Student: The target is the dinitrogenase iron-molybdenum cofactor protein from Desulfovibrionales, and the binder is a 68-residue minibinder.

Target sequence: MMKDERGRQVLVVVQDGQVAPRFDLALEVVMSRDDADSVRTLILAQNSAEKLCHLILESGIDAVICGGIEEEHHQFLAWKKVKITDNVIGPMEWALDRWKAGLLKPGDIFERCVGWTASSHGES

Starting binder: NKELTKEEQKNWLKQFLEAKVRKLEKKFKKKLTVEEIKKELGDKYIKIHSAAFGVSEDEFIEILKEVA

Structure prediction before any mutation:
């Protein structure tokens, strides 16, 4: 039986303090652990989904938070047992905090005008 | 929020939709027209994501035309 209750390492693709809209175009990544408050920021020399995927694997990243991600890279990382939470729209810190709490889901959108859609998700 | 100009918000939406459209085209194994993409996304998706990126639904469709 495998033990995996150690902290998990997460990588967020970032642009201008937000979750980047594209995995493959990001030049900034933030790494953290679900059992730590600190973060590490890395600026990438080039935007390349292939190189970013390799960095993720070499760094032992367990989970990725991003905006859009092309199917090829999504499937590759999933095959390598990296959990992808994609289509996230909002501030990086918000996404990271939700992830650490186990609440971040694919497609989550930060709602600055509405307390996380308390009006039954719809029309305003 | 207040950090992005309207032009930047549109560019962010364009980048986001490019990935979404390419994923849809892989799923259906063909290039999709704007009308096919609108049908697949649905009106609710368009309303929600337009609001999220601070653009009108008409601006969303203009951007989708650039992506398709």
């Amino acid at each position: 039986m495998m033990k995996d209750e150690r902290g998990r390492q997460v990588l967020v693709v970032v642009q201008d303090g937000q979750v980047a809209p594209r995995f493959d175009l990001a030049l900034e990544v933030v790494m953290s652990r679900d059992d730590a408050d600190s973060v590490r920021t890395l600026i990438l020399a080039q935007n390349s989904a292939e190189k970013l995927c390799h960095l993720i694997l070499e760094s032992g990243i367990d989970a990725v938070i991003c905006g859009g991600i092309e199917e090829e890279h999504h499937q590759f990382l999933a095959w390598k047992k990296v959990k992808i939470t994609d289509n996230v729209i909002g501030p990086m810190e918000w996404a990271l905090d939700r992830w650490k709490a186990g609440l971040l889901k694919p497609g989550d959108i930060f709602e600055r005008c509405v307390g996380w859609t308390a009006s039954s998700h719809g029309e305003s | 929020n207040k950090e992005l100009t309207k032009e930047e918000q549109k560019n962010w939406l364009k980048q986001f939709l490019e990935a979404k459209v390419r994923k849809l085209e892989k799923k259906f194994k063909k290039k999709l027209t704007v009308e096919e993409i609108k049908k697949e996304l649905g009106d609710k998706y368009i309303k929600i994501h337009s609001a999220a990126f601070g653009v009108s639904e008409d601006e969303f469709i203009e951007i989708l035309k650039e992506v398709a």

How does it sit?

Tutor: On the binder's first helix, W12 rests against target Q15, Q18 and P21, F16 against target G67, N87 and I89, and A19 against target R22 and G68. Binder Q15, E18, R22 and K23 add polar contacts. From the third helix, H49, A52 and F53 cover target I89 and I109. All structures and binding effects here are computed predictions, not experimental measurements.

Student: Take binder substitutions Q15R and K23F. Q15 touches target P21, R22 and L25. K23 lies against target E70, forms salt bridges with E71 and D86, and hydrogen-bonds to H74 and the I69 backbone. What happens?

Tutor: A large predicted loss, with no reliable placement of the binder. Phenylalanine cannot replace lysine's polar bonds, and arginine may repel target R22, but neither effect is isolated.

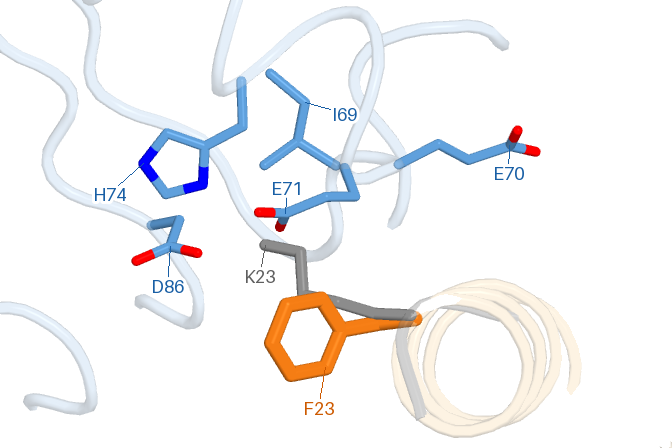
K23F is overlaid on the earlier pose near target E71 and D86, with the old side chain gray, the new orange and target residues blue. In every panel, a dashed line is a polar contact in that particular model; the text counts only contacts that most of the models share.

Student: What about K23Y with F53T? That replaces the same lysine and a ring resting on target I89.

Tutor: The modelled interface deteriorates sharply, leaving the pose uncertain. Tyrosine offers the acidic patch no charge, and threonine offers I89 less nonpolar surface; either could matter.

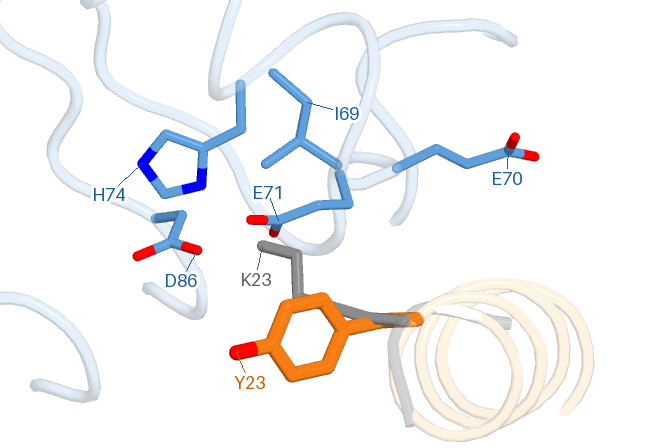
K23Y is overlaid on the earlier pose near target E70, E71 and D86.

Student: And E18K with K47I? Binder E18 forms a salt bridge with target R22, while K47, on the third helix, has no lasting contact.

Tutor: The predicted loss is large, and no clear pose emerges. Turning attraction to R22 into repulsion is a plausible cause, though K47I may contribute.

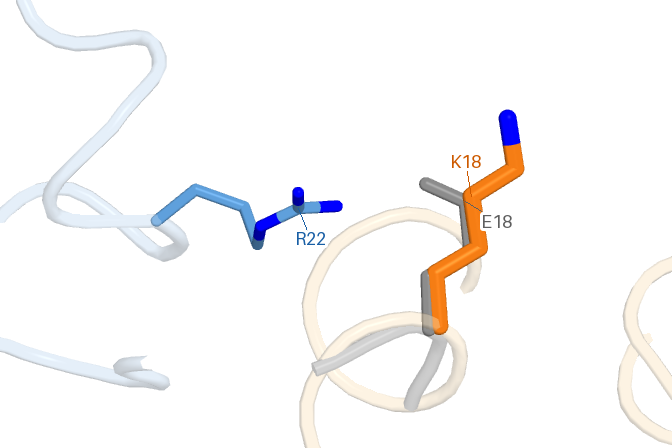
E18K is overlaid on the earlier pose beside target R22.

Student: What does F16N do alone, where the ring meets target G67, N87 and I89?

Tutor: It brings a large predicted loss, with no dependable docking. The smaller, polar asparagine probably cannot cover this patch as the ring does.

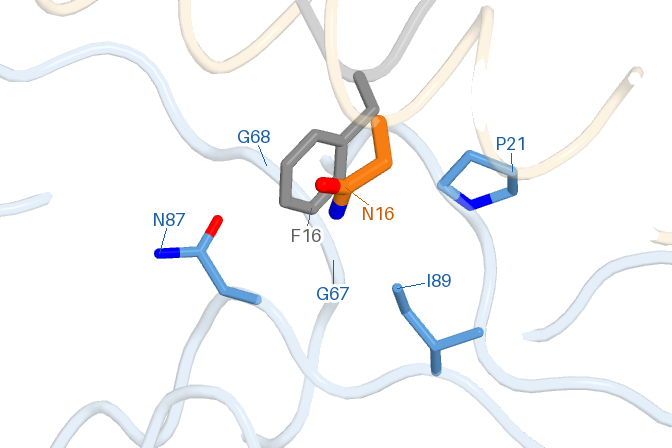
F16N is shown with target G67, N87 and I89.

Student: How about R22Q with K23A? Binder R22 pairs with target E70, although it lies near the target's own R22, and K23 pairs with E71 and D86.

Tutor: The modelled interface deteriorates greatly, and the placement becomes unreliable. Removing two positive charges from beside an acidic patch likely hurts, though their shares are unknown.

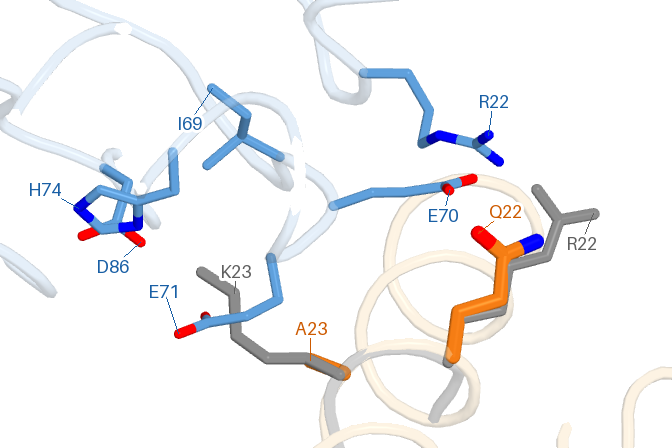
R22Q and K23A are overlaid on the earlier pose near target R22, E70, E71 and D86.

Student: Consider K44G with F53A, both on the third helix. K44 has no stable partner, and F53 touches target I89.

Tutor: Another large predicted loss without a trustworthy pose. Alanine may leave I89 uncovered, and glycine may loosen the helix.

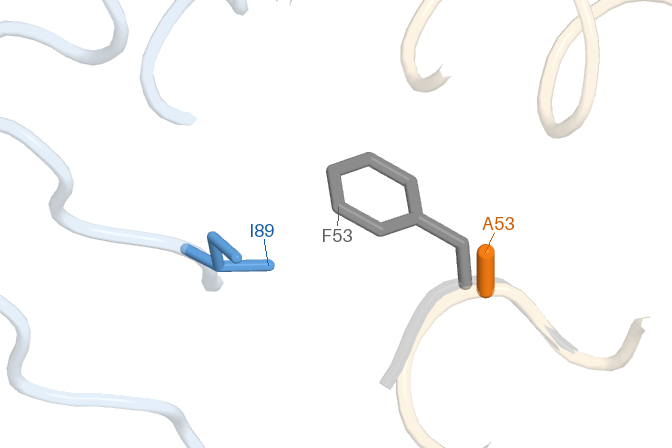
F53A is overlaid on the earlier pose beside target I89.

Student: And K47R with A52G? Only A52 has steady contacts, with target I89 and I109.

Tutor: Again the modelled interface deteriorates severely, with no settled pose. K47R is conservative, so suspicion falls on glycine's missing methyl and added flexibility, but that is inference.

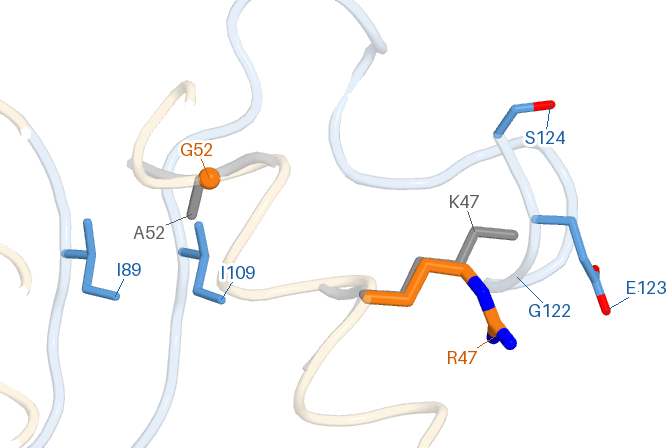
A52G and K47R are overlaid on the earlier pose with target I89, I109 and E123.

Student: What of E8K with W12F, on the first helix? E8 has no regular contact, and W12 lies on target Q15, Q18 and P21.

Tutor: The modelled interface improves, and this variant replaces the start as the incumbent. K8 forms a salt bridge with target D16, while F12 keeps tryptophan's partners and adds D16. Binder Q15 loses target L25 and its backbone hydrogen bond to target R22, and A52 loses I89. The new charge pair, the smaller ring or both apparently outweigh those losses.

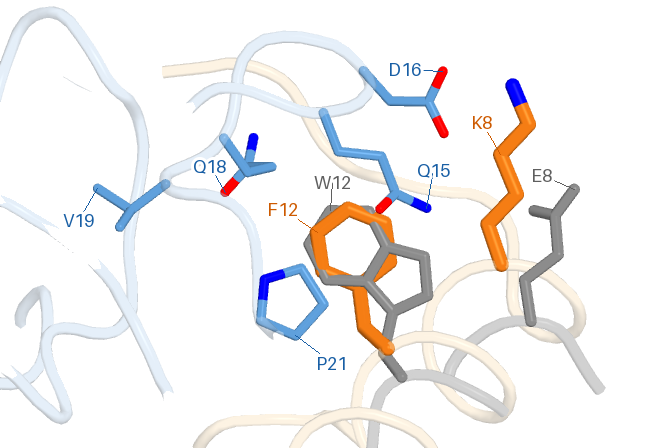
E8K and W12F are shown with target Q15, D16, Q18 and P21.

Student: Next, N1S with F16M? N1, at the binder's tip, grazes target P91, and F16 now rests on target N87 and I89.

Tutor: A predicted loss. S1 has no lasting contact, M16 touches target P21, G67, N87 and I89, and binder F12 loses D16. Methionine reaches more neighbours, but may fit less snugly than a rigid ring.

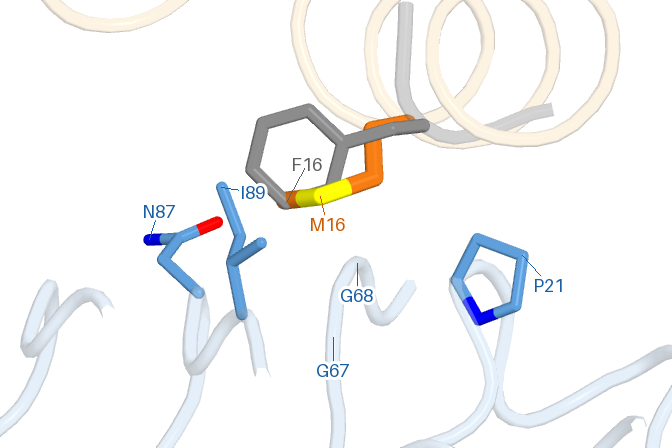
F16M is shown with target P21, G67, N87 and I89.

Student: What about A19V? In the incumbent, that alanine touches target G68.

Tutor: A predicted gain, making this the new incumbent. The valine contacts target R22, G68 and I69, probably filling space that alanine leaves open. Binder K23 regains E70 but gives up its E71 salt bridge, and A52 regains I89.

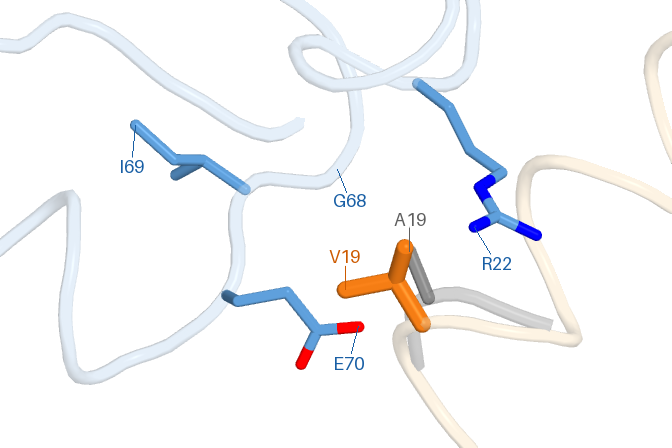
A19V is shown with target R22, G68 and I69.

Student: And T5P with Q15D? T5 is a loop residue without a steady partner, and binder Q15 lies against target P21 and R22.

Tutor: The prediction is essentially unchanged, so the incumbent stays. P5 remains unengaged, D15 keeps both contacts, and binder F16 picks up target G67. No salt bridge to target R22 appears, which may be why the charge adds nothing evident.

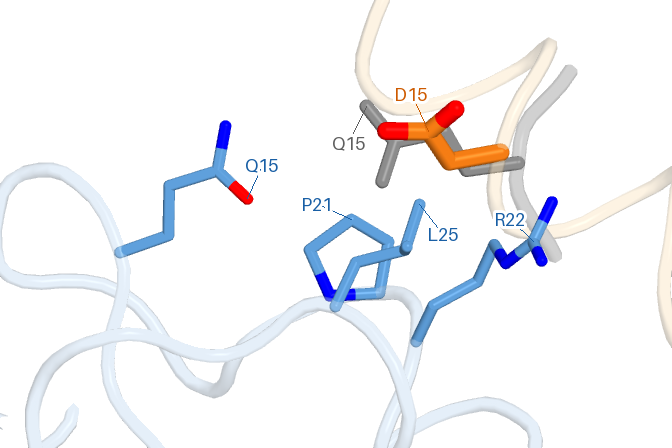
Q15D is shown with target P21 and R22.

Student: How does Q9D fare? Q9 is on the first helix, with no consistent target contact.

Tutor: The modelled interface deteriorates sharply, and the binder has no reliable pose. The contacts do not explain this.

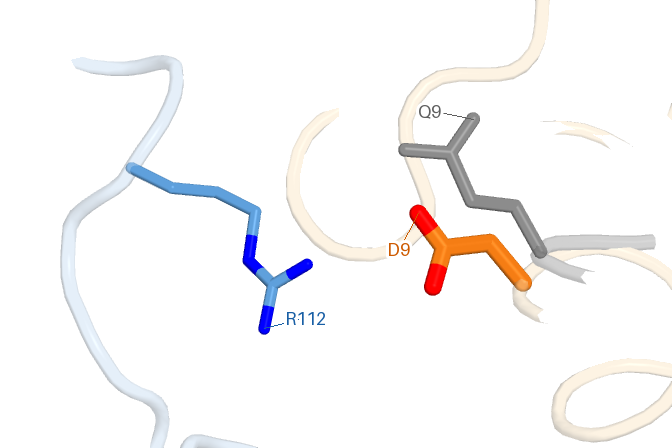
Q9D is overlaid on the earlier pose with target R112.

Student: What about N1S alone, with N1 now making no steady contact?

Tutor: No appreciable predicted change, and it is not kept. Serine finds no partner either. This points to F16M as the cause of the earlier loss, although the incumbent has since acquired A19V.

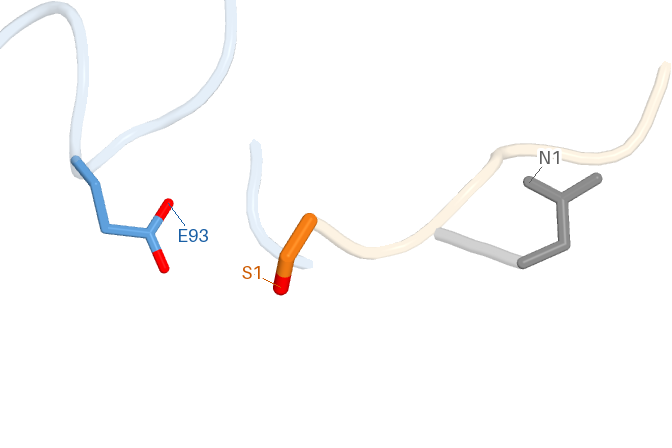
N1S is shown with target E93, the old binder laid onto the new pose.

Student: And K27R with K29G? K27 is on the first helix and K29 in the following loop, neither engaging the target.

Tutor: The modelled interface holds level, and the incumbent remains. Both new residues also stay off the target, which probably explains the tolerance.

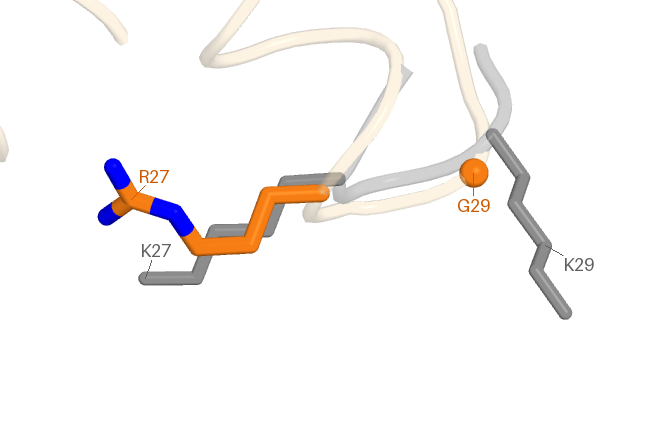
K27R and K29G are shown with no target residue close enough to draw.

Student: What happens with L4S and A52D? Loop residue L4 leans on target D16 and Q18, and A52 on target I89 and I109.

Tutor: A large predicted loss. S4 disengages, D52 keeps only I109, and binder K8 loses its contact and salt bridge with D16. Leucine may steady that end of the binder, and aspartate likely suits the isoleucines poorly; either could be responsible.

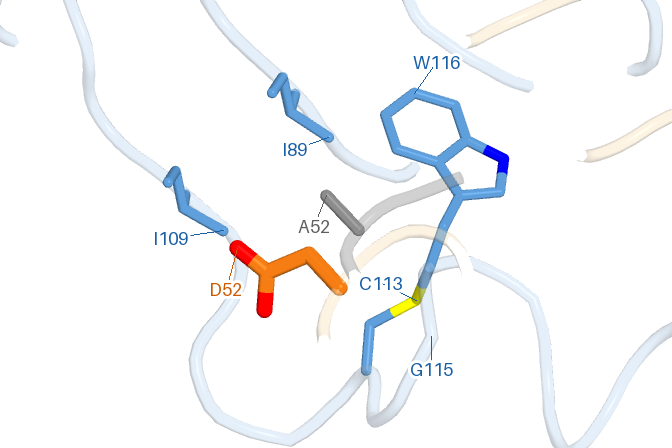
A52D is shown with target I89, I109 and W116.

Student: And I48V with A52Q? I48, on the third helix, only brushes target I109, while A52 meets both isoleucines.

Tutor: The modelled interface deteriorates. Q52 keeps both contacts and adds hydrogen bonds to the target F110 backbone and, through its own backbone, to target R112, but binder H49 loses I109. Glutamine may crowd the helix, although I48V cannot be excluded.

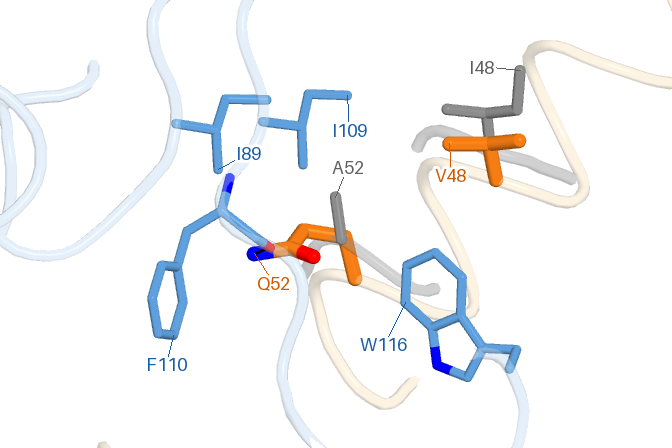
A52Q and I48V are shown with target I89, I109 and F110.

Student: Which design comes out best overall?

Tutor: The one carrying E8K, W12F and A19V, a large predicted gain over the start with a confidently modelled interface.

Final binder: NKELTKEKQKNFLKQFLEVKVRKLEKKFKKKLTVEEIKKELGDKYIKIHSAAFGVSEDEFIEILKEVA

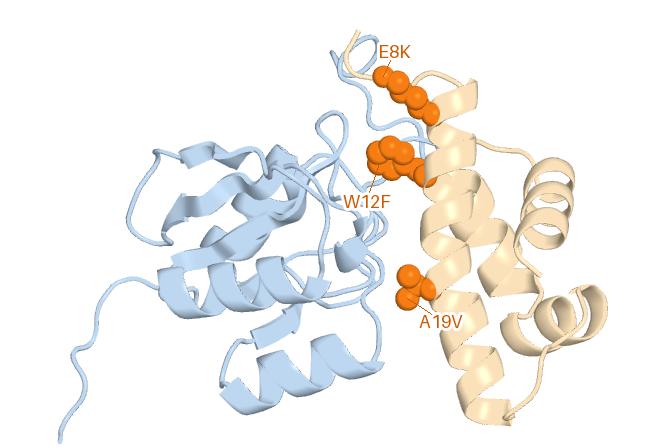
The final complex shows the target in pale blue, the binder in pale orange and the substituted side chains as orange spheres.

Student: So what does this target want from a binder?

Tutor: The predictions favor a nonpolar centre flanked by matching charges. In the centre, binder F12 covers target Q15, Q18 and P21, the F16 ring covers target N87 and I89, and valine at 19 suits target G68 and I69 better than alanine. Binder H49, a small A52 and an aromatic F53 cover target I89 and I109.

On one flank, binder L4 and a positive K8 meet target D16. Further along, a negative E18 pairs with target R22, and the binder's positive R22 and K23 pair with target E70 and D86.

The predictions argue against asparagine or probably methionine at 16, and against aspartate at 9. Paired substitutions, which are less conclusive, also warn against removing the charge at 23, reversing it at 18, shrinking 4 or 53, or placing glycine or larger polar residues at 52. Extra contacts alone do not guarantee a predicted gain.